Researcher: The target is the ribonuclease P protein component from Anaerolineae, and the binder is a nanobody, numbered sequentially along its chain.

Target sequence: MNRKFHLTQSRDFARVKSNHQTIHHSLVVMVYARNELDYSRAAIVASKKIGNAVIRNRARRRIRGCLSGLWVNIKPGWDFIFYARQRVVDAQFSEIQNAILHLLEEAGAL

Starting nanobody: QVQLVESGGGLVQAGGSLRLSCAASGSNISRYLAGWYRQAPGKQRELVAAITTSGGIFYADSVKGRFTLSRDNAKNTVYLQMNSLKPEDTAVYYCNVYDSKDYWGQGTQVTVSS

Predicted starting complex, target first:
């Protein structure tokens, strides 16, 4: 996934989180907001609650892989923050991909 | 509540084609994220192709260029045209719609022989 699509700035995280647009899934939670760009951006967060650094890095990589596969179909103009939940650690790739697909559809971003 | 009926599965030689149909009733299929999943023995169910309510279409990498998803709103039906079939495409194919939860058809078997 191209680096321009990464959400990295603290002010953007704060803006997205302050909107309180959130969709929950047992594997992943998505917090999202519109941006003023002609493209969308995403960040992936794995807190210490889900495991050690190795587990967290793996969770982030798997979520990123699923998101990259769906990226071409995502409408422009959205900022997303995906929070890994503990169940994602043991989930299959297809289950994670389904979760992200459903979250994006519910948000109207596809 | 939506009801889904698949058809078009069967036995075909590698390189052949099949067309799967999923007829919906009880609601308008254009209101849903709709598509096809497949499950081979001993494997997890995987997304094959999906069409969004806005008309965007996603394909799994393994089927891009070979499979075509379409939706006919007048017939309330979603189609999966499968060309250049490979033995690896052998699976039970399930029609799916999503509206806050998943709704599944009964599945139709596709078997691709070498």
């Amino acid at each position: 996934m191209n680096r321009k699509f990464h959400l990295t700035q603290s002010r953007d995280f704060a803006r997205v989180k302050s909107n309180h647009q959130t969709i929950h899934h047992s594997l992943v939670v998505m917090v999202y907001a519109r941006n003023e760009l002609d493209y969308s951006r995403a960040a992936i967060v794995a807190s210490k609650k889900i495991g050690n650094a190795v587990i967290r890095n793996r969770a982030r990589r798997r979520i990123r892989g699923c998101l990259s596969g769906l990226w071409v179909n995502i409408k422009p103009g959205w900022d997303f923050i995906f929070y890994a939940r503990q169940r994602v650690v043991d989930a299959q790739f297809s289950e994670i991909q389904n979760a992200i697909l459903h979250l994006l559809e519910e948000a109207g971003a596809l | 509540q939506v009801q889904l009926v698949e058809s078009g599965g069967g036995l075909v030689q590698a390189g052949g084609s099949l067309r799967l149909s999923c007829a919906a009733s009880g609601s308008n299929i254009s209101r849903y994220l709709a598509g096809w999943y497949r499950q081979a023995p001993g494997k997890q169910r995987e997304l094959v192709a999906a069409i969004t309510t806005s008309g965007g279409i996603f394909y799994a990498d393994s089927v891009k260029g070979r499979f075509t998803l379409s939706r006919d709103n007048a017939k309330n039906t979603v189609y999966l045209q499968m060309n250049s079939l490979k033995p690896e495409d052998t699976a039970v194919y399930y029609c799916n719609v999503y509206d806050s939860k998943d709704y599944w058809g009964q599945g139709t078997q596709v078997t691709v022989s070498s």

How does this design sit on the target?

Modeller: The prediction finds no reliable placement for it. All structures and binding outcomes here are computational estimates, and none has been measured. Each variant is compared with its parent, the best design up to that point.

Researcher: What does Y98L do, in the nanobody's CDR3 loop?

Modeller: Predicted affinity is lower. Leucine keeps some of tyrosine's hydrophobic character but lacks its flat ring and hydroxyl. Neither version docks convincingly, so no particular contact can be blamed, and the swap is dropped.

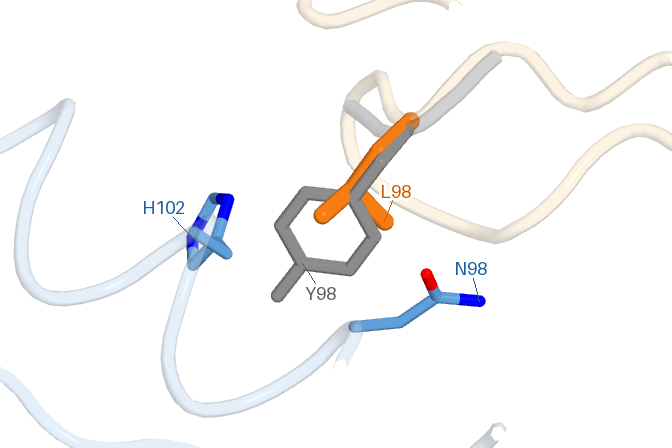
Y98L near target Asn98 and His102, with the parent laid onto the variant's pose; in close-ups the old side chain is gray, the new one orange and the target's residues blue. In every panel, a dashed line is a polar contact in that particular model; only those that persist from model to model count as bonds in the text.

Researcher: And T52I, in CDR2?

Modeller: It is predicted to diminish binding. Both side chains branch close to the backbone, but isoleucine is larger and cannot hydrogen bond. With the pose uncertain before and after, it is unclear which difference matters. The binder keeps Thr52.

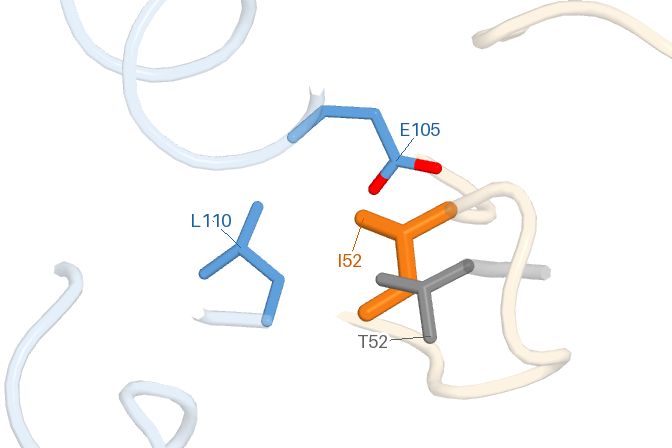
T52I with target Glu105 and Leu110.

Researcher: How does L33I in CDR1 fare together with Y98E?

Modeller: The pair has lower predicted affinity and is discarded. One swap moves a hydrophobic branch, while the other replaces an aromatic ring with a negative charge. Their effects cannot be separated, and the binder still has no settled position.

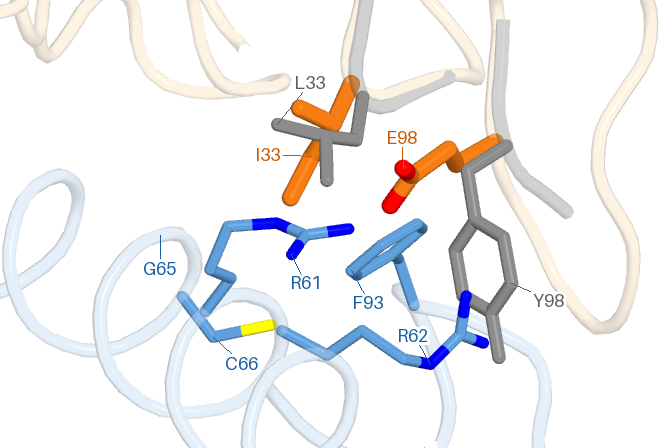
L33I and Y98E with target Arg61, Arg62, Cys66 and Phe93, the parent laid onto the variant's pose.

Researcher: What about Y98N?

Modeller: Predicted affinity is lower here too. Asparagine can hydrogen bond, but it offers much less surface than tyrosine. There is no dependable interface to explain the result, and the binder's Tyr98 stays.

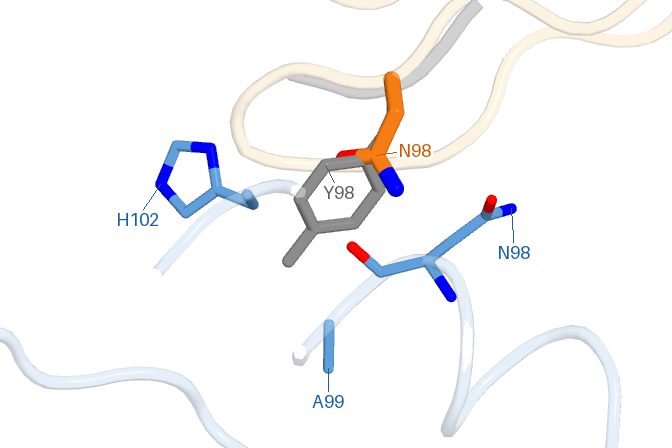
Y98N with target Asn98, Ala99 and His102, the parent laid onto the variant's pose.

Researcher: What happens with S54G, in CDR2?

Modeller: That swap is predicted to diminish binding, so it is left out. Glycine removes the hydroxyl and tends to loosen a loop. Either might matter, but the placement remains too uncertain to tell.

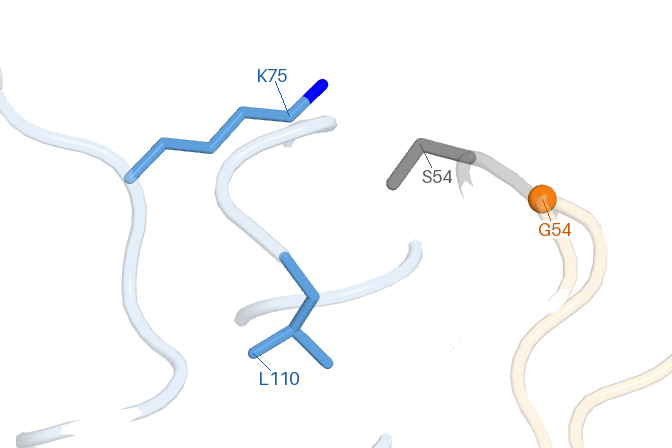
S54G with target Lys75 and Leu110.

Researcher: Suppose T52I is combined with I57A, also in CDR2?

Modeller: Together they give lower predicted affinity, again without a trustworthy pose, and neither is kept. T52I is already unfavorable alone, so this says little about trimming the binder's Ile57 to alanine.

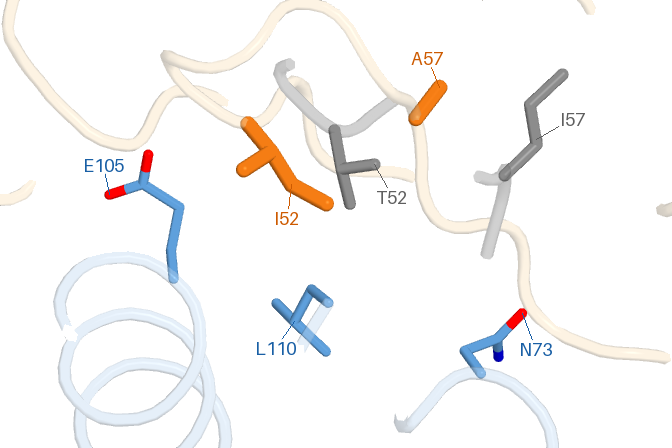
T52I and I57A with target Asn73, Glu105 and Leu110.

Researcher: How does L33F compare?

Modeller: Its predicted affinity is lower than the parent's. Phenylalanine keeps the position hydrophobic but brings a larger, rigid ring. Shape may be the issue, though there are no reliable contacts to confirm that. The binder retains Leu33.

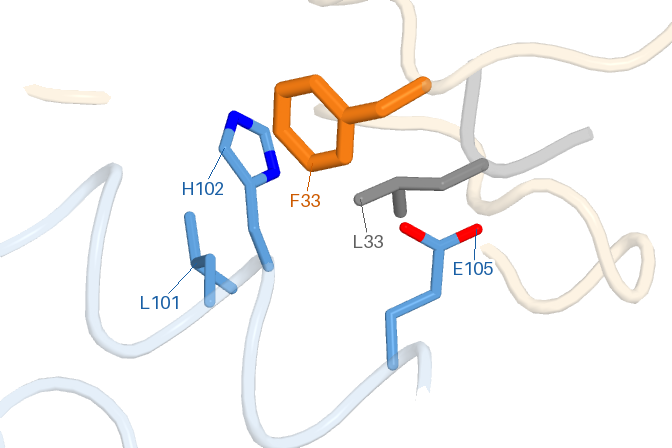
L33F with target Leu101, His102 and Glu105.

Researcher: What comes of T53E with F58L, both in CDR2?

Modeller: The combination is predicted to diminish binding. It adds a negative charge and removes an aromatic ring, and with no clear docking arrangement, neither can be singled out. The starting design remains the parent.

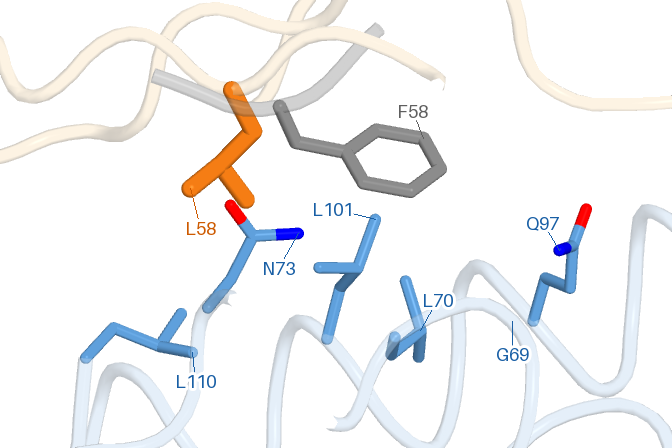
F58L, from the variant that also carries T53E, with target Leu70, Asn73, Leu101 and Leu110.

Researcher: And D102R, in CDR3?

Modeller: Predicted affinity is lower. Replacing the binder's Asp102 with arginine reverses the charge and lengthens the side chain. Neither design settles on the target, so the cause is unresolved, and the aspartate stays.

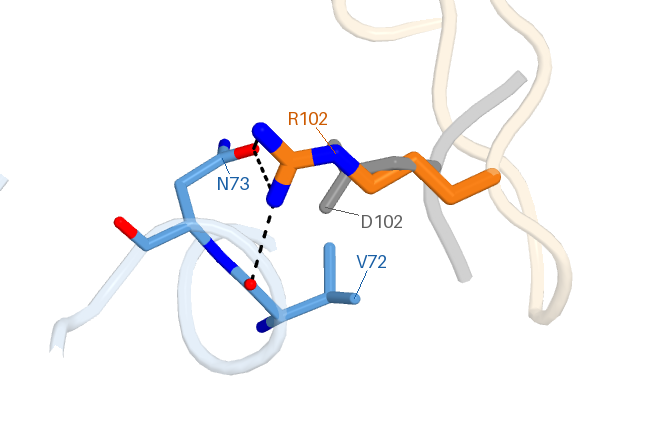
D102R with target Val72 and Asn73, the parent laid onto the variant's pose.

Researcher: What does T53S do?

Modeller: It is predicted to boost binding, and the nanobody now takes a well-defined position. Where the binder's Thr53 had no dependable contacts, Ser53 hydrogen bonds to Glu105, on a target helix, through both its backbone and its side chain.

Serine is threonine without the methyl group, so it may fit against the carboxylate more easily while keeping a hydroxyl to donate. A glutamate here would probably repel target Glu105, which fits the earlier T53E pair without proving its cause. The T53S variant becomes the parent.

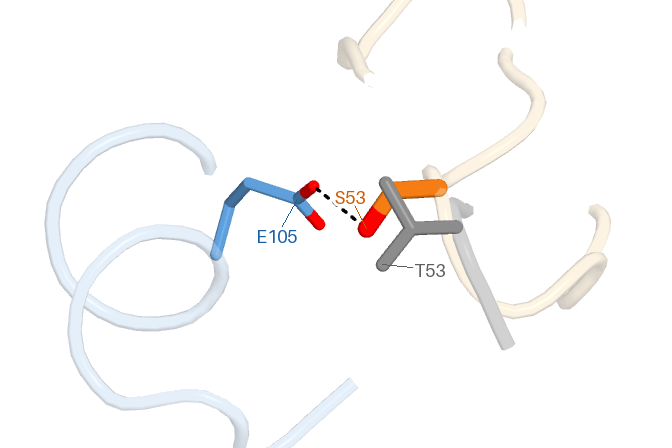
T53S with target Glu105.

Researcher: On that parent, what is the effect of L33E?

Modeller: Predicted affinity is much lower. In the parent, the binder's Leu33 rests against target Leu101 and Glu105, but with glutamate the defined pose is lost. The swap probably gives up hydrophobic contact while bringing like charges together. It is not carried forward.

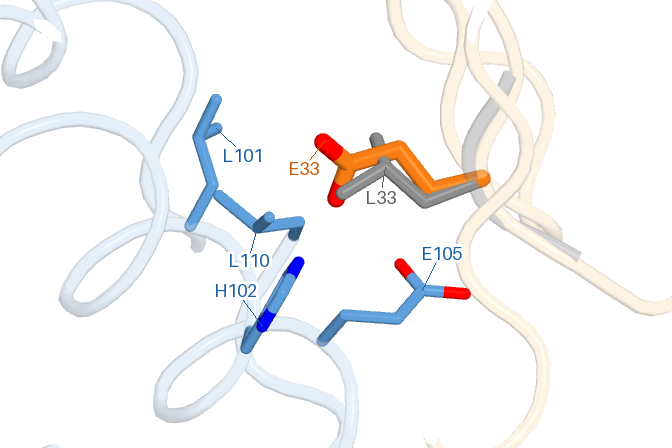
L33E with target Leu101, His102, Glu105 and Leu110, the variant laid onto the parent's pose.

Researcher: And L33Y?

Modeller: That is predicted to diminish binding sharply. Leucine's fit against target Leu101 and Glu105 gives way to an uncertain placement. Tyrosine has no charge and plenty of nonpolar surface, so, taken with L33F, this suggests that an aromatic ring is a poor shape for the spot. The binder keeps Leu33.

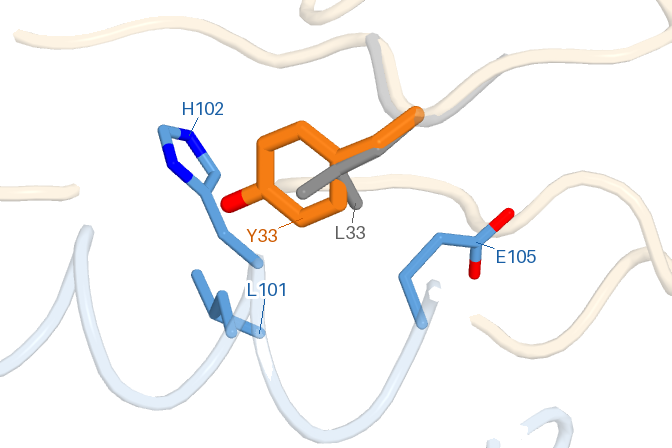
L33Y with target Leu101, His102 and Glu105, the variant laid onto the parent's pose.

Researcher: How does F58V turn out?

Modeller: Predicted affinity is far lower. The binder's Phe58 lies against a largely hydrophobic patch formed by target Leu70, Asn73, Leu101 and Leu110. With valine, the nanobody no longer docks reliably, perhaps because so short a side chain cannot reach enough of that patch. The parent is unchanged.

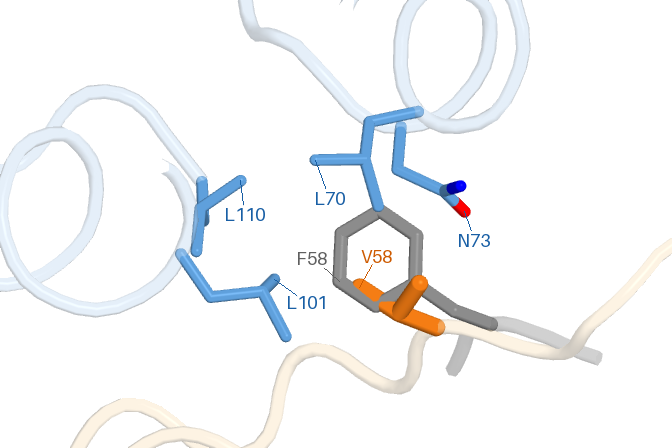
F58V with target Leu70, Asn73, Leu101 and Leu110.

Researcher: What about R31K in CDR1, together with F58I?

Modeller: Predicted affinity is higher, and this variant is the new parent. The binder's Lys31 keeps the positive charge and, like the arginine before it, only grazes target Glu105. Its Ile58 sits against target Asn73 but loses phenylalanine's contacts with Leu70, Leu101 and Leu110.

Those contacts do not explain the gain, and neither swap can take the credit alone. The ring is evidently dispensable in this combination, and isoleucine's extra carbon may provide reach that valine lacks.

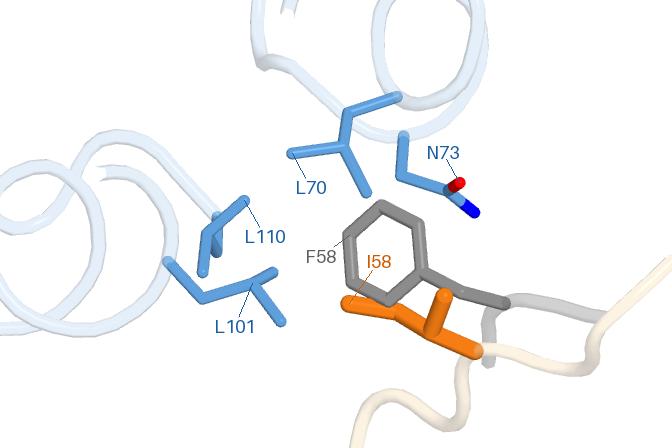
F58I, from the variant that also carries R31K, with target Leu70, Asn73, Leu101 and Leu110.

Researcher: What does Y98R do to this parent?

Modeller: It is predicted to diminish binding greatly. The binder's Tyr98 leans on target His102, whereas the arginine variant has no stable placement. A flat aromatic ring plausibly suits the histidine better than a long, flexible, charged chain. That reading also fits the earlier results with leucine, asparagine and glutamate, though glutamate came with another swap. Tyrosine stays.

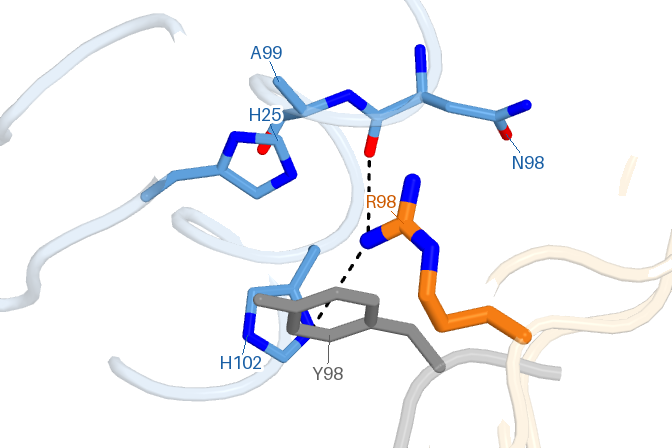
Y98R with target His25, Asn98, Ala99 and His102.

Researcher: And A34V, in CDR1?

Modeller: Predicted affinity is much higher. Neither the binder's Ala34 nor its Val34 makes lasting contact with the target, but elsewhere its Asn96, in CDR3, gains a hydrogen bond to target His102.

This position usually points into a nanobody's core. Valine may fill that space better and steady the neighboring binding residues, though such an indirect effect is only an inference. The swap is carried into the parent.

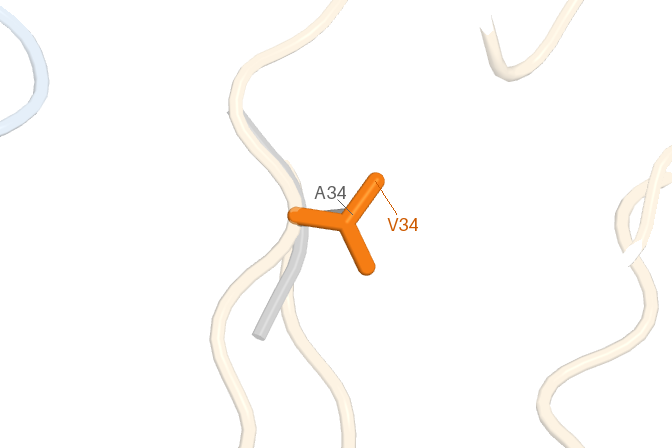
A34V, with no target residue near enough to be drawn.

Researcher: What is the result of L33N?

Modeller: The swap is predicted to diminish binding by a wide margin and is dropped. The binder's Leu33 now nestles against target Leu101, His102 and Glu105, with its backbone hydrogen bonded to Glu105. With asparagine, the pose becomes unreliable. Asparagine is roughly leucine's shape but polar, so the position seems to need hydrophobic character as well as a suitable size.

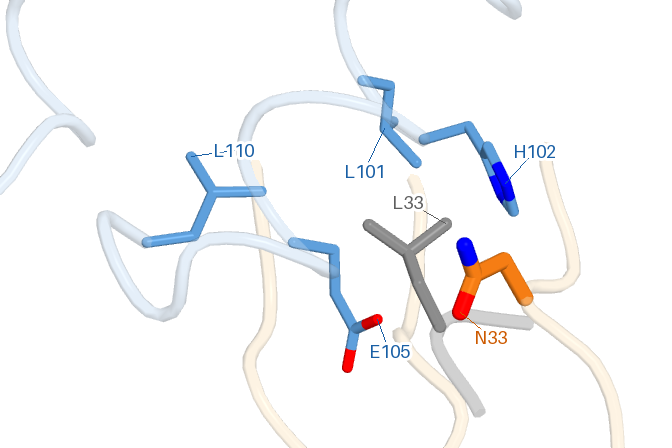
L33N with target Leu101, His102, Glu105 and Leu110, the variant laid onto the parent's pose.

Researcher: Which design is best overall?

Modeller: The one carrying R31K, A34V, T53S and F58I. Its predicted affinity is far higher than the starting design's, and its interface is modelled with confidence.

Final nanobody: QVQLVESGGGLVQAGGSLRLSCAASGSNISKYLVGWYRQAPGKQRELVAAITSSGGIIYADSVKGRFTLSRDNAKNTVYLQMNSLKPEDTAVYYCNVYDSKDYWGQGTQVTVSS

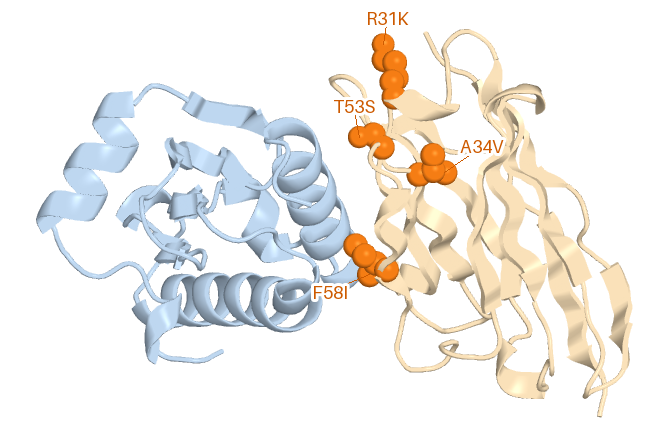
The whole final complex, with the target pale blue, the binder pale orange and the side chains that differ from the start as orange spheres.

Researcher: What does this target want from a binder?

Modeller: The predictions favor covering the target's helical face from Ser94 to Glu105. At its center, they favor a medium-sized hydrophobic side chain, the binder's Leu33, against target Leu101, His102 and Glu105, and a small hydrogen-bond donor, Ser53, facing Glu105. Target His102 also takes a hydrogen bond from the binder's Asn96 and lies against its aromatic Tyr98, which reaches target His25 as well.

At the edge, the binder's hydrophobic Ile58 meets target Leu70 and Asn73 in the final model. The binder's Thr52 rests on target Leu110, and its Ser54 hydrogen bonds to that residue's backbone.

The framework contributes too, although no swap tests it. The binder's Tyr37 contacts target Ser94 and hydrogen bonds to Asn98, its Leu47 covers target Gln97 and Leu101, its Gln44 meets target Gln92, and its Arg45 forms a backbone hydrogen bond with target Ser94.

In the binder, the predictions disfavor aromatic, polar or acidic replacements for Leu33, losing the ring of Tyr98, shrinking position 58 to valine, enlarging Thr52 to isoleucine and stripping Ser54 to glycine. They favor small changes that preserve the chemistry of this face, including valine at position 34, just behind it.